# A nanobody against a clostridial HEPN domain-containing protein

The target was a HEPN domain-containing protein from Clostridia: MDNLEVFKYRKDALFELIKEAFIEATKAHELLFKEPNGKQNEIIAALYLNKAISLMSAARSLYLSNYEILMRQEIENIFHTFNVFESEFLSNISTGHSHQWTDLEFLKFKESVETFIV

The starting nanobody, numbered sequentially rather than by an antibody scheme, was: QVQLQESGGGLVQPGGSLRLSCAASGDISRIYRMGWYRQSPGKQRELVATIFIDGTAIHVYSVKGRFTISRENAKNAWYLQMNSLKPEDTGVYYCHAEIWRLRESWGQGTQVTVSS

Computed backbone of the complex, before any changes:
Amino acid sequence: MDNLEVFKYRKDALFELIKEAFIEATKAHELLFKEPNGKQNEIIAALYLNKAISLMSAARSLYLSNYEILMRQEIENIFHTFNVFESEFLSNISTGHSHQWTDLEFLKFKESVETFIV
Amino acid sequence: QVQLQESGGGLVQPGGSLRLSCAASGDISRIYRMGWYRQSPGKQRELVATIFIDGTAIHVYSVKGRFTISRENAKNAWYLQMNSLKPEDTGVYYCHAEIWRLRESWGQGTQVTVSS
């Protein structure tokens, strides 16, 4: 496998993990904020968020193991916006503050993924 | 691009049922989430139900147990089965697709009226 094929393979693997994480994060956000109803929805939404966290952790491990060929500021931004979204999500569940901040940070994460990963 | 066409709306008595259909055409391979929204008079459009590419469905609480979103991949279609309809379910129902690269597509809307 030449260097271009290795790059494409590792990039595709990274992007698939991030896309899967984004889908799980979207499920969490939809359930918590489009159906903000009771502790049951919070528990299920947190489970979806936990799946997104696990996928993003795997993505970060793959990224760091291949940093010399994969490093891009756009990918750093994806990890950053996810971390901020995660923090706002958990703060909303624990404090009951308006979900306005979590909605904004979700949009930033969504934009970071969709403008770069495809 | 993706084009969406709704059907199945109409007038129904309280407690009745309707099945909405949405057919997708065009570049449908990049759709990762499909859904139904509704707009009641004087209100903003709101989510009713959504279904992800992996088959996971989420319904808003007000319709949970009464409405079921589903999809039929062979026909590039998704559906909203609406049972135990109430007057407050009255509105224009729109099908929606989220497409990678910050794209989305909306149908033209179909009227659902629940009244005696």

All structures and binding effects here were model predictions, and experiments might show something different.

## CDR1 and CDR2 along the target helix

Against the starting design, the first baseline, Y32->I/F52->L/T56->L likely lost on binding by a wide margin. Binder Y32 had rested on target F22 and E114 and hydrogen-bonded to K110 and E114. Binder F52 had covered target I23, T26 and K27, while binder T56 hydrogen-bonded to that lysine. The variant could not be placed reliably. Losing two aromatic rings was a plausible cause, but no single replacement could be blamed.

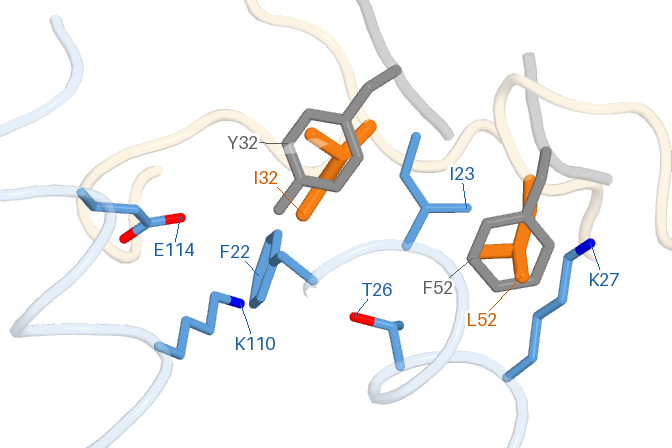
Y32->I and F52->L, with old side chains gray, new ones orange, and target F22, I23, T26, K27, K110 and E114 blue. In every panel, a dashed line is a polar contact in that particular model; only those that persist from model to model count as bonds in the text.

For R33->M/F52->W, the takeaway was that predicted binding deteriorated sharply. Methionine could not keep the salt bridge from binder R33 to target E30, and tryptophan may have been too bulky for the patch under F52. Without a dependable pose, neither idea could be checked.

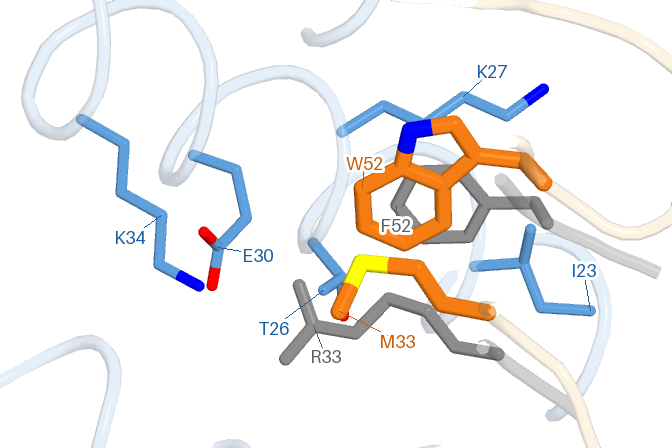
R33->M and F52->W beside target I23, T26, K27, E30 and K34.

Altering the binder by R30->K/R33->K/F52->M left its modelled grip about as it was. Binder K33 kept the bridge to target E30, and binder M52 covered the same residues as the phenylalanine, suggesting that a flexible hydrophobic chain could stand in for the ring. Binder T50 gained a hydrogen bond to target E30, Y32 lost its bond to target K110, and position 30 gave up a glancing contact with target V118. The variant was not carried forward.

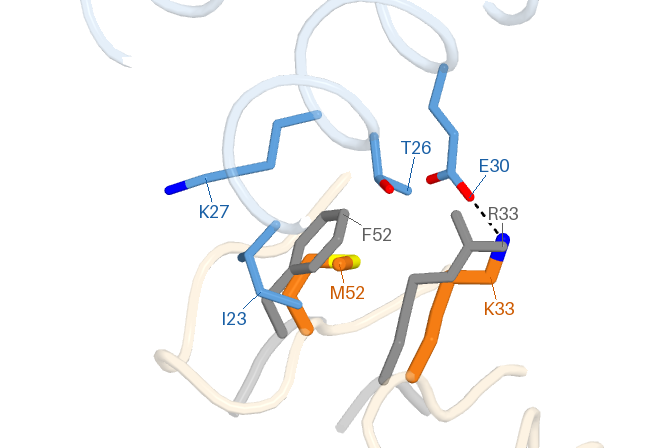
R33->K and F52->M with target I23, T26, K27 and E30.

## CDR3 and its neighbour CDR1

Engineered into the baseline, L102->A loosened predicted binding. The leucine had lain against target K110, E111 and E114, with a backbone hydrogen bond to E114, whereas alanine only grazed that glutamate. Binder Y32 and W100 also stopped packing against target E114, and Y32 lost its bond to target K110. The leucine therefore seemed both to cover this helix and to help seat its neighbours.

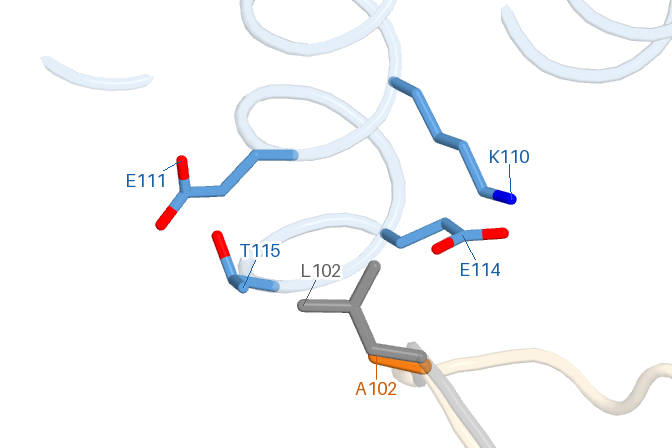
L102->A opposite target K110, E111, E114 and T115.

The I28->T/R33->K/R101->G replacements enhanced predicted affinity and became the new baseline. Binder K33 retained the bridge to target E30 and also leaned on target T26. Binder T50 gained packing and a hydrogen bond with target E30, and W100 reached target I23. Binder position 28 made no lasting contact before or after.

There were costs too. Binder G101 lacked the arginine's backbone bond to target E114 and its packing on V118, merely brushing I117 and V118. Binder Y32 lost its bond to target K110 and its packing on E114, and Y61 no longer packed against target E35. A shorter lysine or a more flexible CDR3 may have improved the fit, although R33->K had already appeared in a tie and the credit could not be assigned.

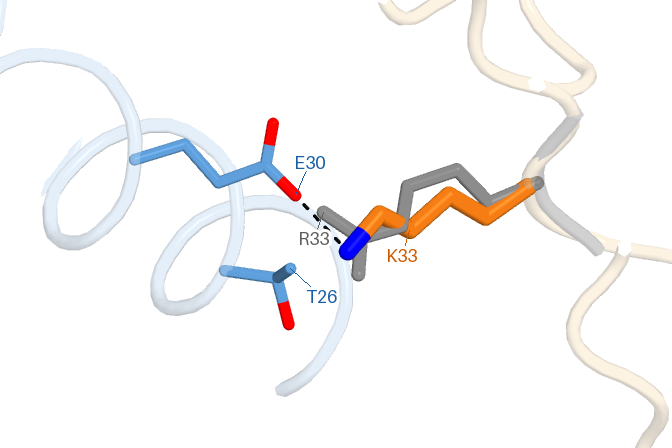
R33->K with target T26 and E30.

## CDR2 around target K27

The entry T50->R/F52->D/I58->F was a large regression from the baseline in computed binding. Binder T50 had engaged target E30, F52 had lain over target T26 and K27, and I58 had touched target K27 and L31. No credible pose emerged. Adding charges and extra bulk to this closely fitted surface may have been more than it could accommodate.

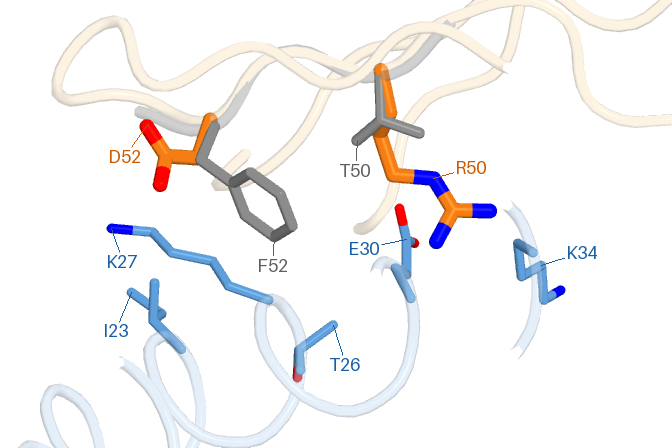
T50->R and F52->D laid onto the earlier design's pose, near target I23, T26, K27, E30 and K34.

Against the baseline, M34->V/T56->E likely won on binding, and both replacements were kept. Where the threonine had hydrogen-bonded to target K27, binder E56 formed a salt bridge while still lying along the lysine. It also reached target Y48, adding packing and a hydrogen bond, and binder F52 regained target I23. The longer, charged side chain plausibly repaid its proximity to the like charge of target E24. Binder position 34 stayed off the interface, but an indirect contribution could not be excluded.

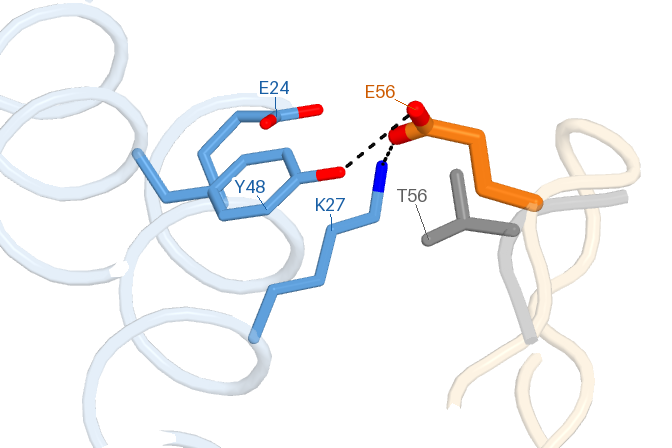
T56->E among target E24, K27 and Y48.

## CDR1 and the adjoining CDR2 patch

The takeaway for R30->G was that predicted binding improved, making this variant the baseline. The binder's arginine had only skimmed target V118, and glycine made no persistent contact. The gains lay elsewhere: binder Y32 recovered its bond to target K110 and its packing on E114, and G101 made a backbone bond to target E114, though W100 lost contact with target V113. Removing a large peripheral side chain, or freeing the backbone, may have let the loops settle better.

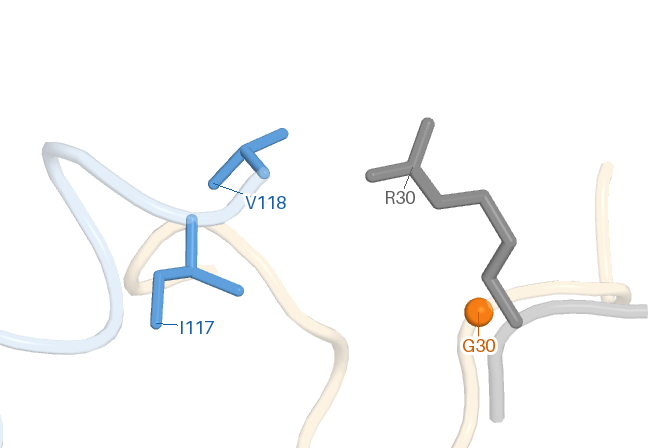
R30->G near target I117 and V118.

With the binder altered by Y32->F, its expected grip stayed about the same. Phenylalanine lost the hydrogen bonds to target K110 and E114 but kept the packing against F22, I23 and E114. This suggested that the ring mattered much more than the hydroxyl. The baseline retained tyrosine.

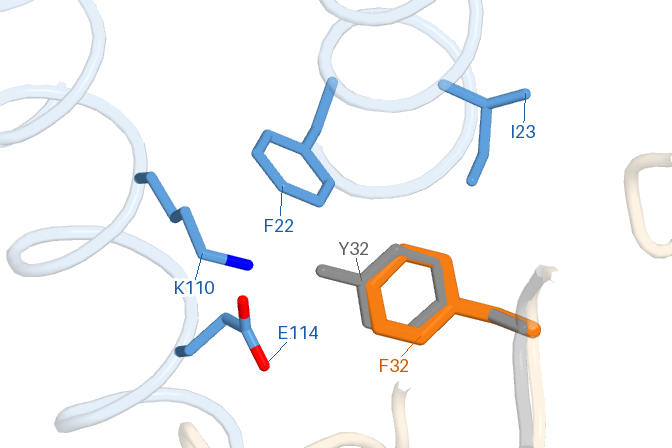
Y32->F against target F22, I23, K110 and E114.

Built into the baseline, Y32->I/F52->Y/D54->T greatly loosened modelled binding and left no trustworthy pose. It removed the ring at binder position 32, added a hydroxyl to the ring over target I23, T26 and K27, and took away the charge that binder D54 had paired with target K27. Any of these could have contributed.

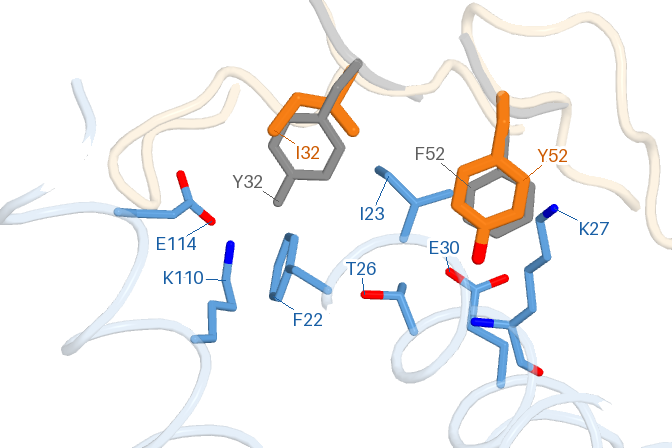
Y32->I and F52->Y laid onto the earlier design's pose, with target F22, I23, T26, K27, E30, K110 and E114.

## CDR3 across the target helices

The W100->I replacement severely reduced predicted affinity. The tryptophan had spanned target K19, F22 and I23 on one helix and E114 on another, while isoleucine made only faint contact with E114, I117 and V118. Binder Y32 also lost its packing on target I23 and E114. New contacts from binder L47 to target E30 and K34 did not compensate, nor did separating binder E98 from the like charge of target E114. The nanobody had apparently shifted without the broad indole to support it.

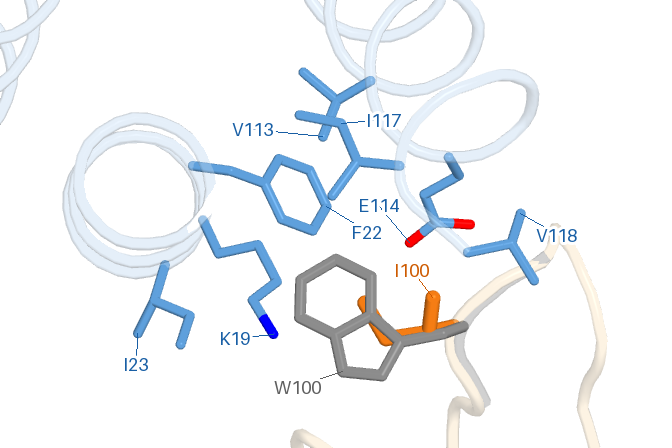
W100->I with target K19, F22, I23, V113, E114, I117 and V118.

W100->L/L102->I marked a steep regression from the baseline in expected binding. Binder L100 reached target F22 and I117 but missed K19, I23 and E114. Binder I102 kept none of the leucine's hold on target K110, E111, E114 and T115, and Y32 lost its hydrogen bonds and its packing on target E114. The replacements were not separated, but hydrophobicity alone seemed insufficient in this loop without the matching size and shape.

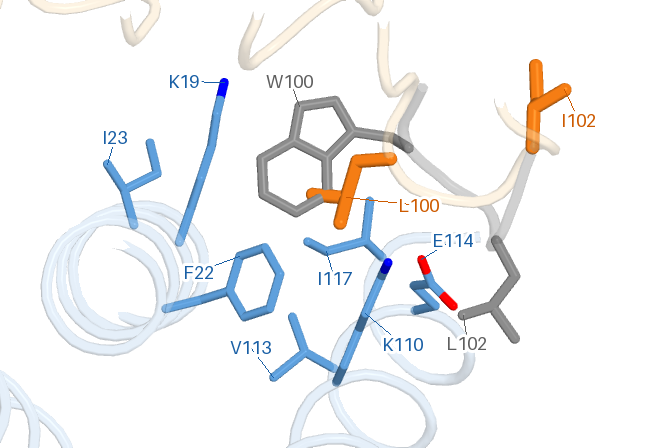
W100->L and L102->I with target K19, F22, I23, K110, V113, E114 and I117.

## The helix face from target F22 to E30

Against the baseline, Y32->A likely lost heavily on binding, and no reliable complex was obtained. A methyl group could hardly fill the space the ring had occupied against target F22, I23 and E114. Set beside the tolerated phenylalanine, this single replacement argued that ring packing was the main job of binder position 32.

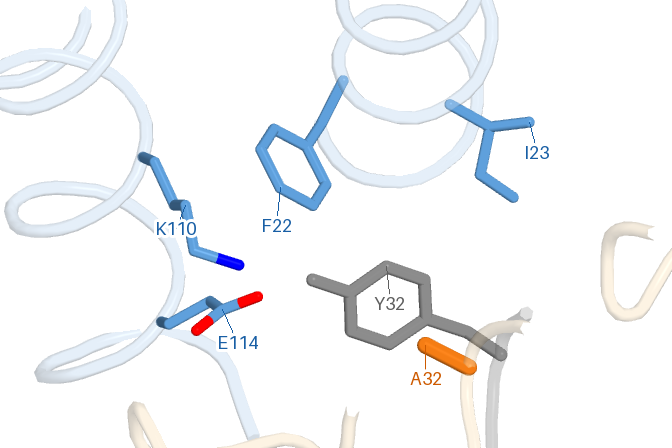
Y32->A facing target F22, I23, K110 and E114.

For F52->D, the upshot was that computed binding deteriorated greatly, again without a convincing pose. Target K27 might seem to invite an acid, but the phenylalanine had been packing against it along with I23 and T26. Aspartate probably surrendered that nonpolar contact and was costly to strip of water. This replacement alone could have accounted for the earlier loss with T50->R/F52->D/I58->F.

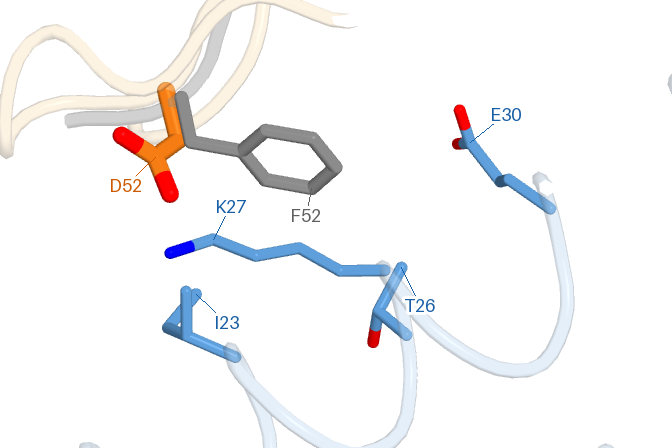
F52->D laid onto the earlier design's pose, over target I23, T26, K27 and E30.

Changing the binder by Y32->D/F52->Y loosened its predicted grip drastically and left its placement uncertain. Aspartate removed the ring at position 32 and would have brought a negative charge near target E114. Tyrosine at binder position 52 had appeared only alongside loss of that ring, so its own effect remained unknown.

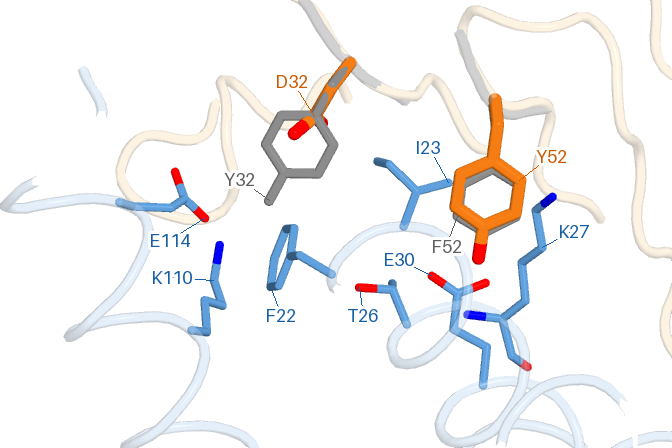
Y32->D and F52->Y laid onto the earlier design's pose, beside target F22, I23, T26, K27, E30, K110 and E114.

Introduced into the baseline, K33->L roughly preserved modelled binding and was not adopted. The binder's lysine had bridged to target E30 but also sat near the positive charge of target K34, whereas leucine only lightly touched T26 and E30. The lost attraction and relieved repulsion may have offset each other.

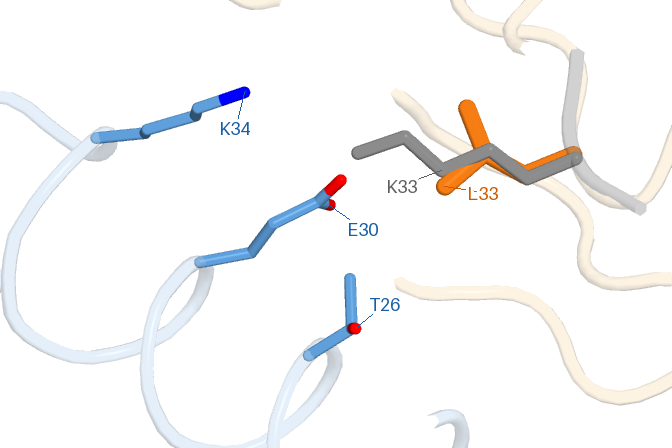
K33->L near target T26, E30 and K34.

## The whole interface

The best design carried I28->T/R30->G/R33->K/M34->V/T56->E/R101->G. It had a confidently modelled interface and was predicted to bind far better than the starting nanobody.

Its sequence was: QVQLQESGGGLVQPGGSLRLSCAASGDTSGIYKVGWYRQSPGKQRELVATIFIDGEAIHVYSVKGRFTISRENAKNAWYLQMNSLKPEDTGVYYCHAEIWGLRESWGQGTQVTVSS

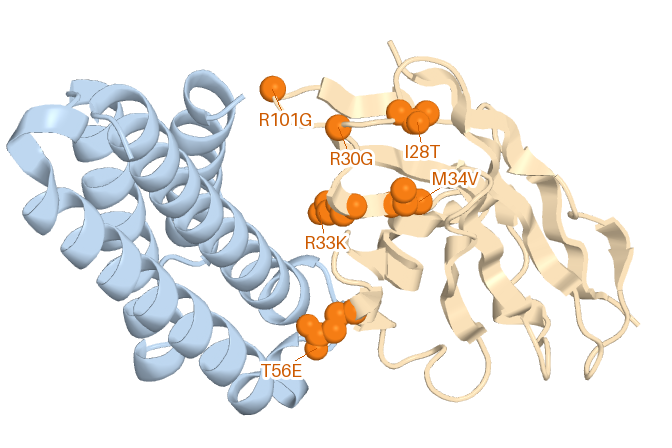
The final complex, with the target pale blue, the binder pale orange and side chains that differ from the start as orange spheres.

The predictions favored a binder that laid large hydrophobic side chains across the target's helices. That meant an aromatic ring, tyrosine or phenylalanine, at binder position 32 and tryptophan at 100, both against target F22, I23 and E114, with leucine at 102 along target K110 to T115. Binder position 52 suited phenylalanine, or apparently methionine, over target I23, T26 and K27.

Around this core, the favored design offered the acids D54 and E56 to target K27, and hydrogen bonds from E56 to target Y48 and from T50 to target E30. Glycine was preferred to arginine at binder position 30, while position 33 did not seem to need a charge. The predictions argued against removing the ring at 32, putting aspartate at 52, trading W100 for a smaller aliphatic residue, or trimming L102 to alanine.